The target was the cell division protein ZapA from unclassified Pelagibacteraceae: MMPSLELNIAGRPLKIQCSEDNQEVVKQIATEISSLIDLEKRESVPFLTSTFIAFLKSMENKFNEEKILKETLNTKLFYENQIQKLEEEKRDLKQIVDSILLKLNSELSSE

The starting design was a 70-residue minibinder: SKKDKLSYIKSSIALSLFAEEPNKPIELPGVSEEIKDKFVEILDKVAERFGVNIKIEKKEDGIRVTFLFN

Here is the predicted structure of the unmutated complex.
Amino acid sequence: MMPSLELNIAGRPLKIQCSEDNQEVVKQIATEISSLIDLEKRESVPFLTSTFIAFLKSMENKFNEEKILKETLNTKLFYENQIQKLEEEKRDLKQIVDSILLKLNSELSSE
Amino acid sequence: SKKDKLSYIKSSIALSLFAEEPNKPIELPGVSEEIKDKFVEILDKVAERFGVNIKIEKKEDGIRVTFLFN
Repeated sequence: MMPSLELNIAGRPLKIQCSEDNQEVVKQIATEISSLIDLEKRESVPFLTSTFIAFLKSMENKFNEEKILKETLNTKLFYENQIQKLEEEKRDLKQIVDSILLKLNSELSSE
Repeated sequence: SKKDKLSYIKSSIALSLFAEEPNKPIELPGVSEEIKDKFVEILDKVAERFGVNIKIEKKEDGIRVTFLFN
């Protein structure tokens, strides 16, 4: 019969059961984990992926290793490169379309 | 210790977020082959520590992690 506490974690609502004595500490920690998630969050990285990376970083030292945490950076770089690649492809396609329109306009005017 | 208690609470909050979207895979592309077995080893220990079920799939270009809540 624990009271419930509503939290906002990096923009996501979360309701947990928490004793009244612990609510202030849990709210403070929720702010800290939200900050960790926001540090991992990029527009290119899915929310659950950002949350998982923050989870790994929040674990006790005996569960995490520097190599594992460094590999999560590779995941973030992968997503960033995919977005950059798609933006470059969009830019290249726009240039092709613009060139076709110029050529068509030029041909129509010469008639 | 107080530091260990705070770390445990942070992890518990993150696990609660995964429980809100149960059985959804979490993709970690770009994880090198060299480190995939270490990811599995650590996540197996996390599953035991927190009493959760975690499905881990080694993929060609990374790993996929799924938290299983029944």

The site was largely helical and hydrophobic. The binder's first helix lay across target residues L14, I29, I33 and F55, its strands gathered around target F52, and its second helix reached target F63, I68 and E71. All structures and binding effects described here were computed rather than measured. Each candidate was made from the best design so far and compared with it.

## Candidate 1: S11F

Variant S11F was predicted to bind about as well as the start and was set aside. Serine and phenylalanine at this first-helix position both touched target F55. The ring found no new partner, and binder L15 lost its own contact with that residue.

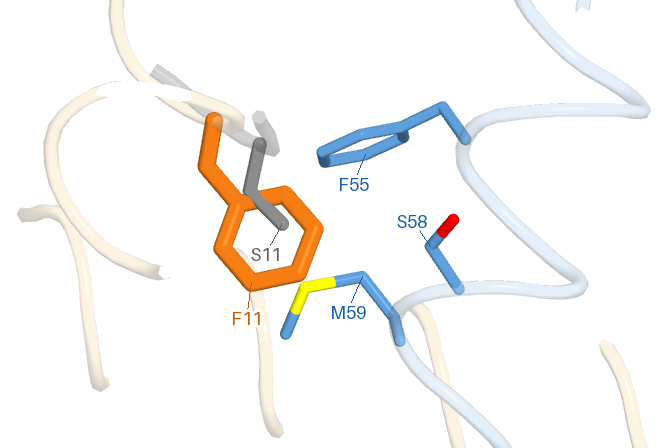
S11F beside target F55, S58 and M59, with the old side chain gray, the new one orange and target residues blue. Throughout, dashed lines are the polar contacts of just the one model drawn; the description keeps to bonds found in a majority of the models.

## Candidate 2: F39I

F39I brought a large predicted gain in complex formation and was carried forward. In the second helix, phenylalanine had rested against target I68 and E71, whereas isoleucine met target L56. Binder L28 also reached target I53. The smaller, branched side chain may have let the helix settle onto a different hydrophobic patch.

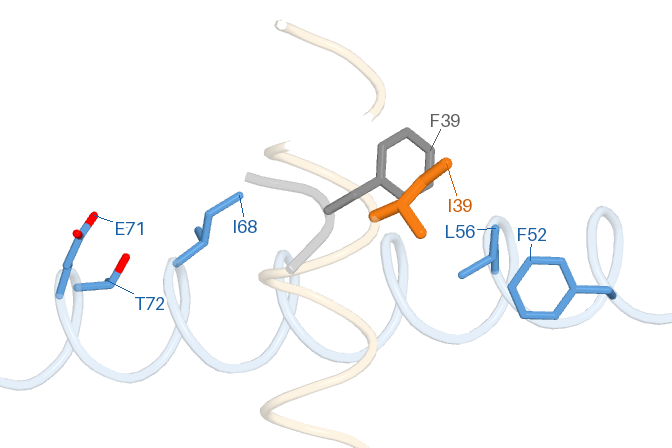
F39I with target F52, L56, I68, E71 and T72.

## Candidate 3: F50L

The binder bearing F50L was predicted to engage the target far less tightly and was discarded. Phenylalanine had only grazed target M59, and leucine made no lasting contact. Distant salt bridges to target E32 and K62 disappeared, so this second-helix ring may have supported the binder's own shape.

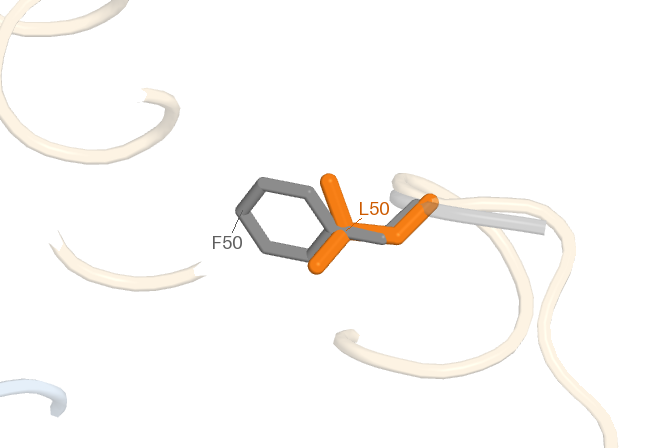
F50L, with the old binder laid onto the new pose and no target residue close enough to draw.

## Candidate 4: S16Q+I35R

S16Q+I35R improved predicted binding, and both mutations were kept. Glutamine retained serine's contact with target L14. In the second helix, I35 by now had no stable partner, while arginine formed a salt bridge with target E60. That charge pair was a plausible cause, but neither mutation was tested alone.

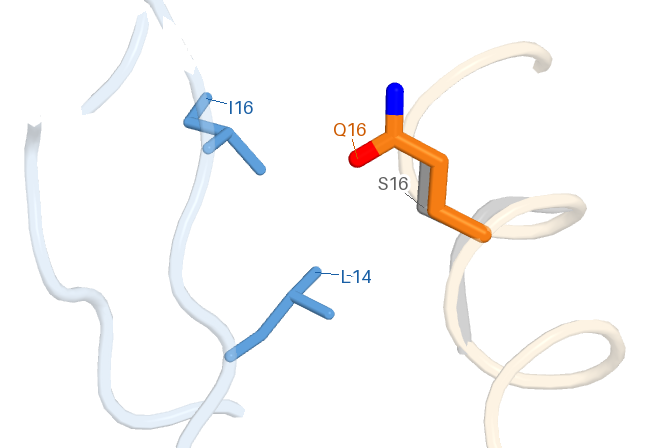
S16Q beside target L14 and I16.

## Candidate 5: Q16D

Variant Q16D behaved in the model like the best design so far, and glutamine stayed. Aspartate still touched target L14, suggesting that this contact tolerated a shorter, charged side chain.

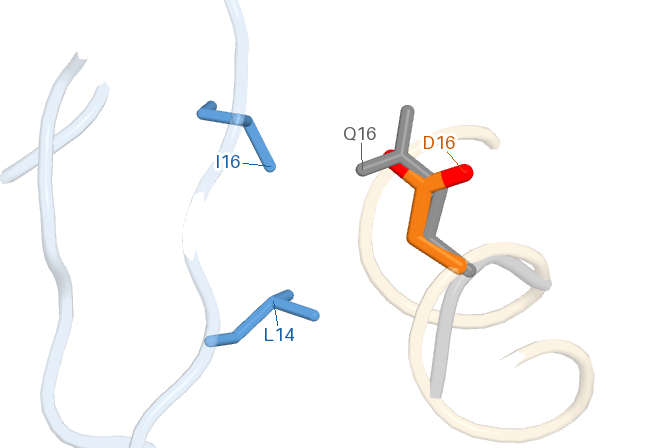
Q16D beside target L14 and I16.

## Candidate 6: E21H+F67A

The computed consequence of E21H+F67A was a large loss in binding, and the pair was dropped. Binder loop residue E21 had paired with target R12 and touched target L48, while F67, on the binder's third strand, had met target F52. The variant could not be placed reliably, leaving its contacts unknown. Losing either the charge or the ring could have been responsible.

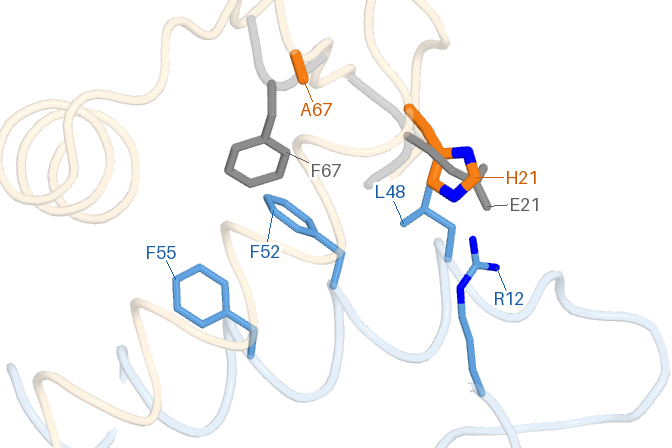
E21H+F67A with target R12, L48, F52 and F55.

## Candidate 7: E21L+V65I

With E21L+V65I, the binder was expected to hold the target far less tightly, so neither was kept. Leucine still touched target L48 but could not form the salt bridge to target R12. Isoleucine, like valine, met target F52. Both candidates that replaced binder E21 fared badly, which pointed to its charge, although each carried a second mutation.

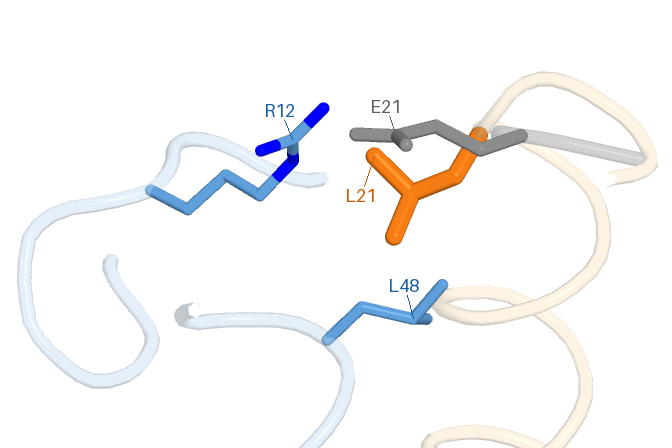
E21L beside target R12 and L48.

## Candidate 8: E27Y

E27Y had no appreciable effect on predicted binding and was not adopted. Both side chains on the first strand merely brushed target T49, apparently leaving the ring little surface to cover.

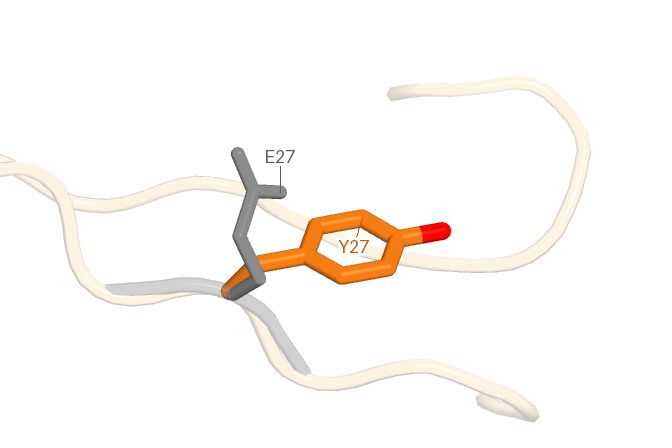
E27Y, with no target residue close enough to draw.

## Candidate 9: L6Y+L43F

Variant L6Y+L43F was modelled as roughly equivalent to the best design so far, which stood. Binder L6 had skimmed target V25 and I29; tyrosine lay against the latter and hydrogen-bonded to target E32. At binder position 43, phenylalanine added target F55 to leucine's partners, F52 and L56. Contacts lost by binder D4, L15 and I42 may have offset these additions.

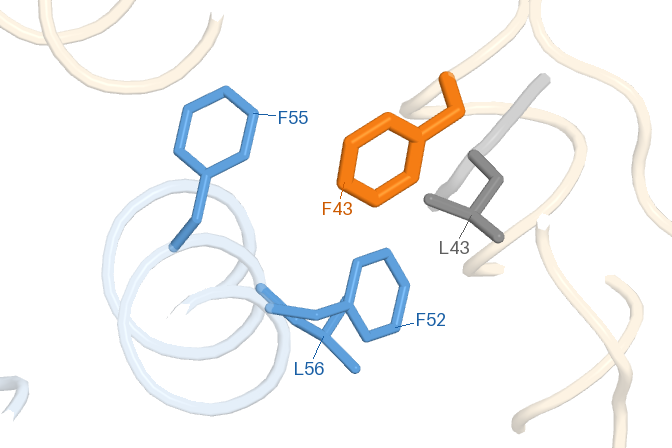
L43F beside target F52, F55 and L56.

## Candidate 10: F18M

F18M led to a predicted loss in complex formation, and phenylalanine remained. Both side chains reached from the first helix to target L48, T51, F52 and F55, so the partners alone did not explain the result. A rigid ring may have filled this partly aromatic pocket better than flexible methionine.

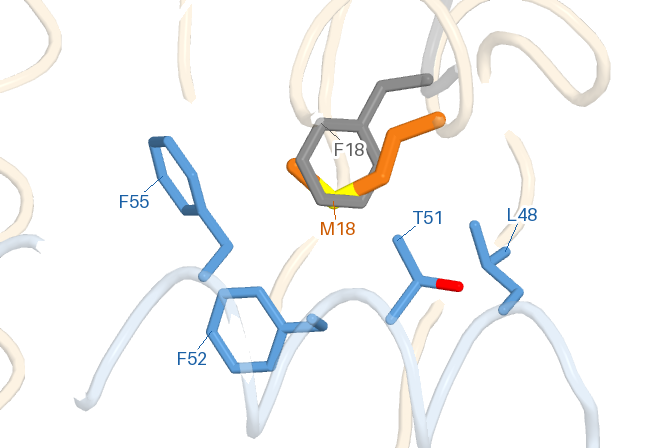
F18M among target L48, T51, F52 and F55.

## Candidate 11: I42N

The binder bearing I42N was computed to engage the target far less tightly and was rejected. Isoleucine had joined the second helix to target L56, E60 and F63. Asparagine touched only target M59, and binder L43 also lost target L56. A polar amide probably suited this mostly nonpolar surface poorly.

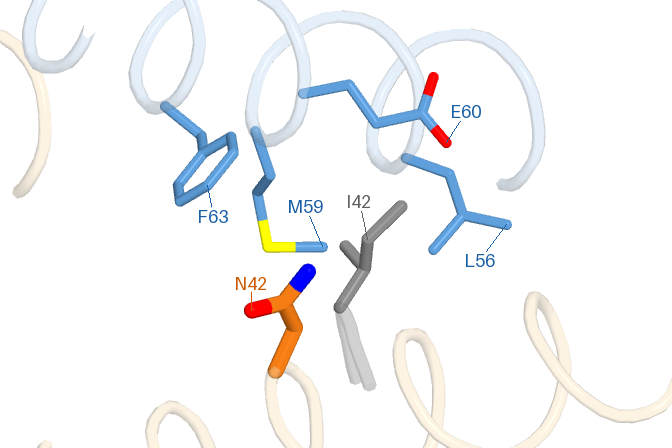
I42N with target L56, M59, E60 and F63.

## Candidate 12: V46Y

V46Y weakened predicted binding and was dropped. Valine had fitted against target F55, M59 and F63, of which tyrosine kept only M59. One helical turn away, binder R49 lost its contact with target F63 and its salt bridge to target E66. The ring was probably too bulky for this space.

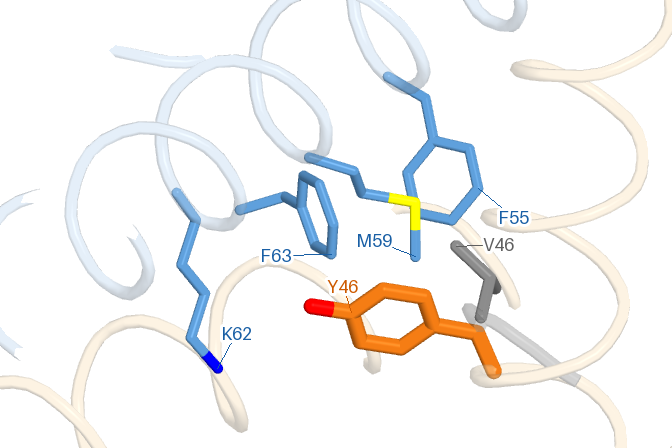
V46Y with target F55, M59, K62 and F63.

## Candidate 13: A14F

Variant A14F behaved as an improved binder in the prediction and became the best design so far. Alanine in the first helix had reached only target F55, whereas phenylalanine also met target I33, I37, T51 and A54. Binder F67 gained contact with target F55 as well. The ring appeared to fill a hydrophobic hollow that a methyl group had left open.

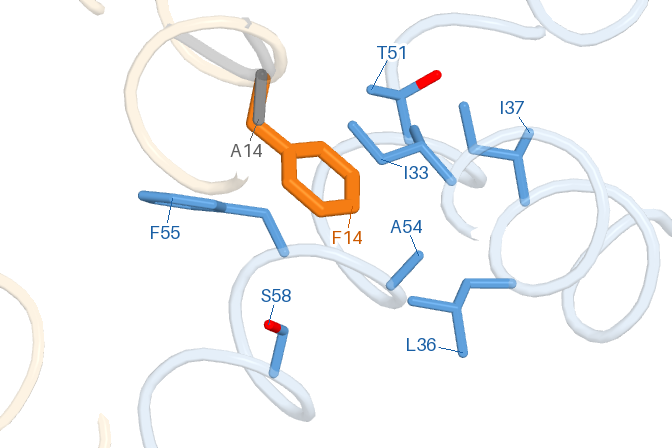
A14F among target I33, I37, T51, A54 and F55.

## Candidate 14: K3E

K3E made essentially no difference to computed complex formation, and lysine stayed. Its salt bridge with target E65 vanished, and glutamate found no steady partner. That pair, near the binder's amino terminus, seemed to contribute little, as is common for charges exposed to water.

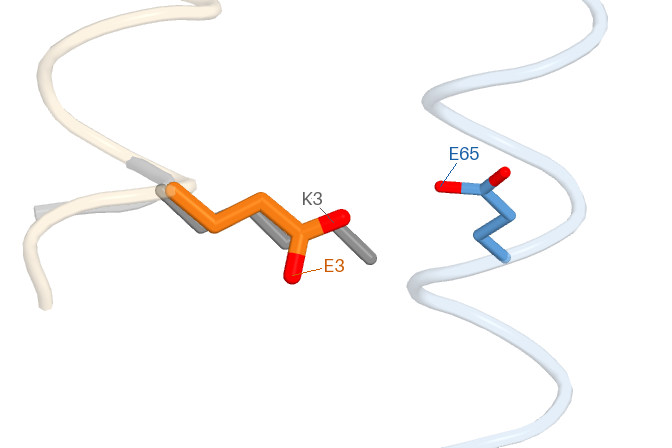
K3E near target E65.

## Candidate 15: K10Q

The K10Q binder was predicted to engage the target about as tightly as the best design so far and was set aside. Glutamine kept lysine's contacts with target I29 and I33 but exchanged the salt bridge to target E32 for hydrogen bonds to target S58 and K62. The polar interactions may have roughly balanced.

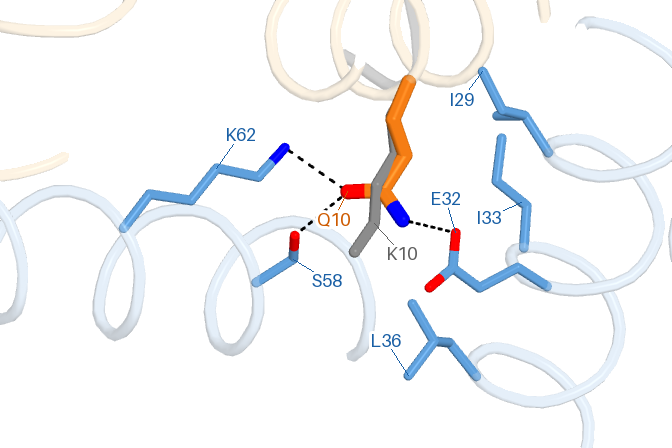
K10Q with target I29, E32, I33, S58 and K62.

## Candidate 16: I42Y

I42Y left predicted binding about the same and was not retained. Tyrosine kept target E60 and F63 while trading target L56 for M59. Unlike asparagine, it offered a broad nonpolar face, which probably stood in for isoleucine's.

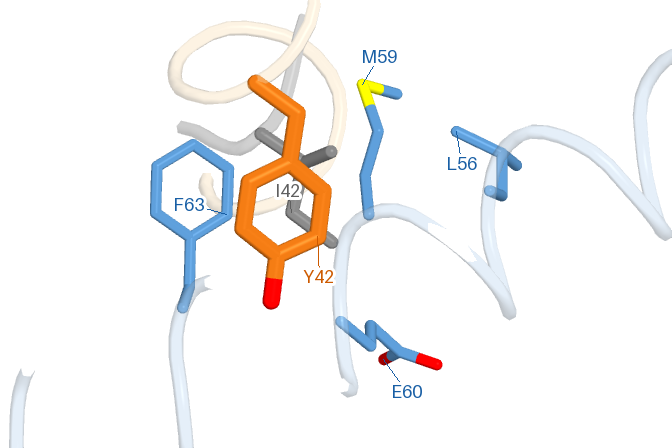
I42Y with target L56, M59, E60 and F63.

## Candidate 17: I42V

Variant I42V was modelled as about equal in binding to the best design so far, and isoleucine remained. Valine preserved the contacts with target L56, E60 and F63. Taken together, the variants at this position suggested that nonpolar surface mattered more than exact size.

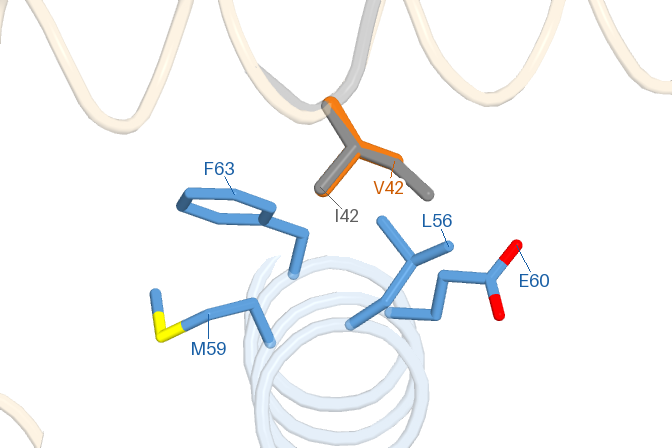
I42V with target L56, M59, E60 and F63.

## The final design

Candidate 13 was the best overall. It carried A14F+S16Q+I35R+F39I, had a confidently modelled interface, and was predicted to bind far better than the start.

Its sequence was: SKKDKLSYIKSSIFLQLFAEEPNKPIELPGVSEERKDKIVEILDKVAERFGVNIKIEKKEDGIRVTFLFN

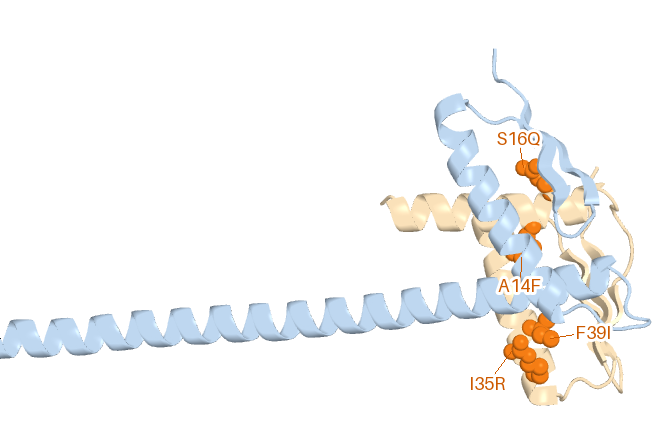
The whole final complex, with the target pale blue, the binder pale orange and the side chains that differ from the start as orange spheres.

The predictions favored a hydrophobic core fitted around target F52, F55 and L56. On the binder's first helix, this meant phenylalanines at positions 14 and 18. On the second, it meant compact, branched side chains at 39 and 46, nonpolar surface at 42, and phenylalanine at 50, perhaps as structural support. Binder I26, L28, V65 and F67 completed the cover over target F52.

Around that core, the favored designs paired binder E21 with target R12 and binder R35 with target E60, although neither pair was tested in isolation. Binder positions 3, 10, 11, 16 and 27 tolerated the single substitutions tried. The predictions argued against a small polar residue at 42, a bulky ring at 39 or 46, giving up the ring at 18 or 50, and, less certainly, removing the acid at 21 or the ring at 67.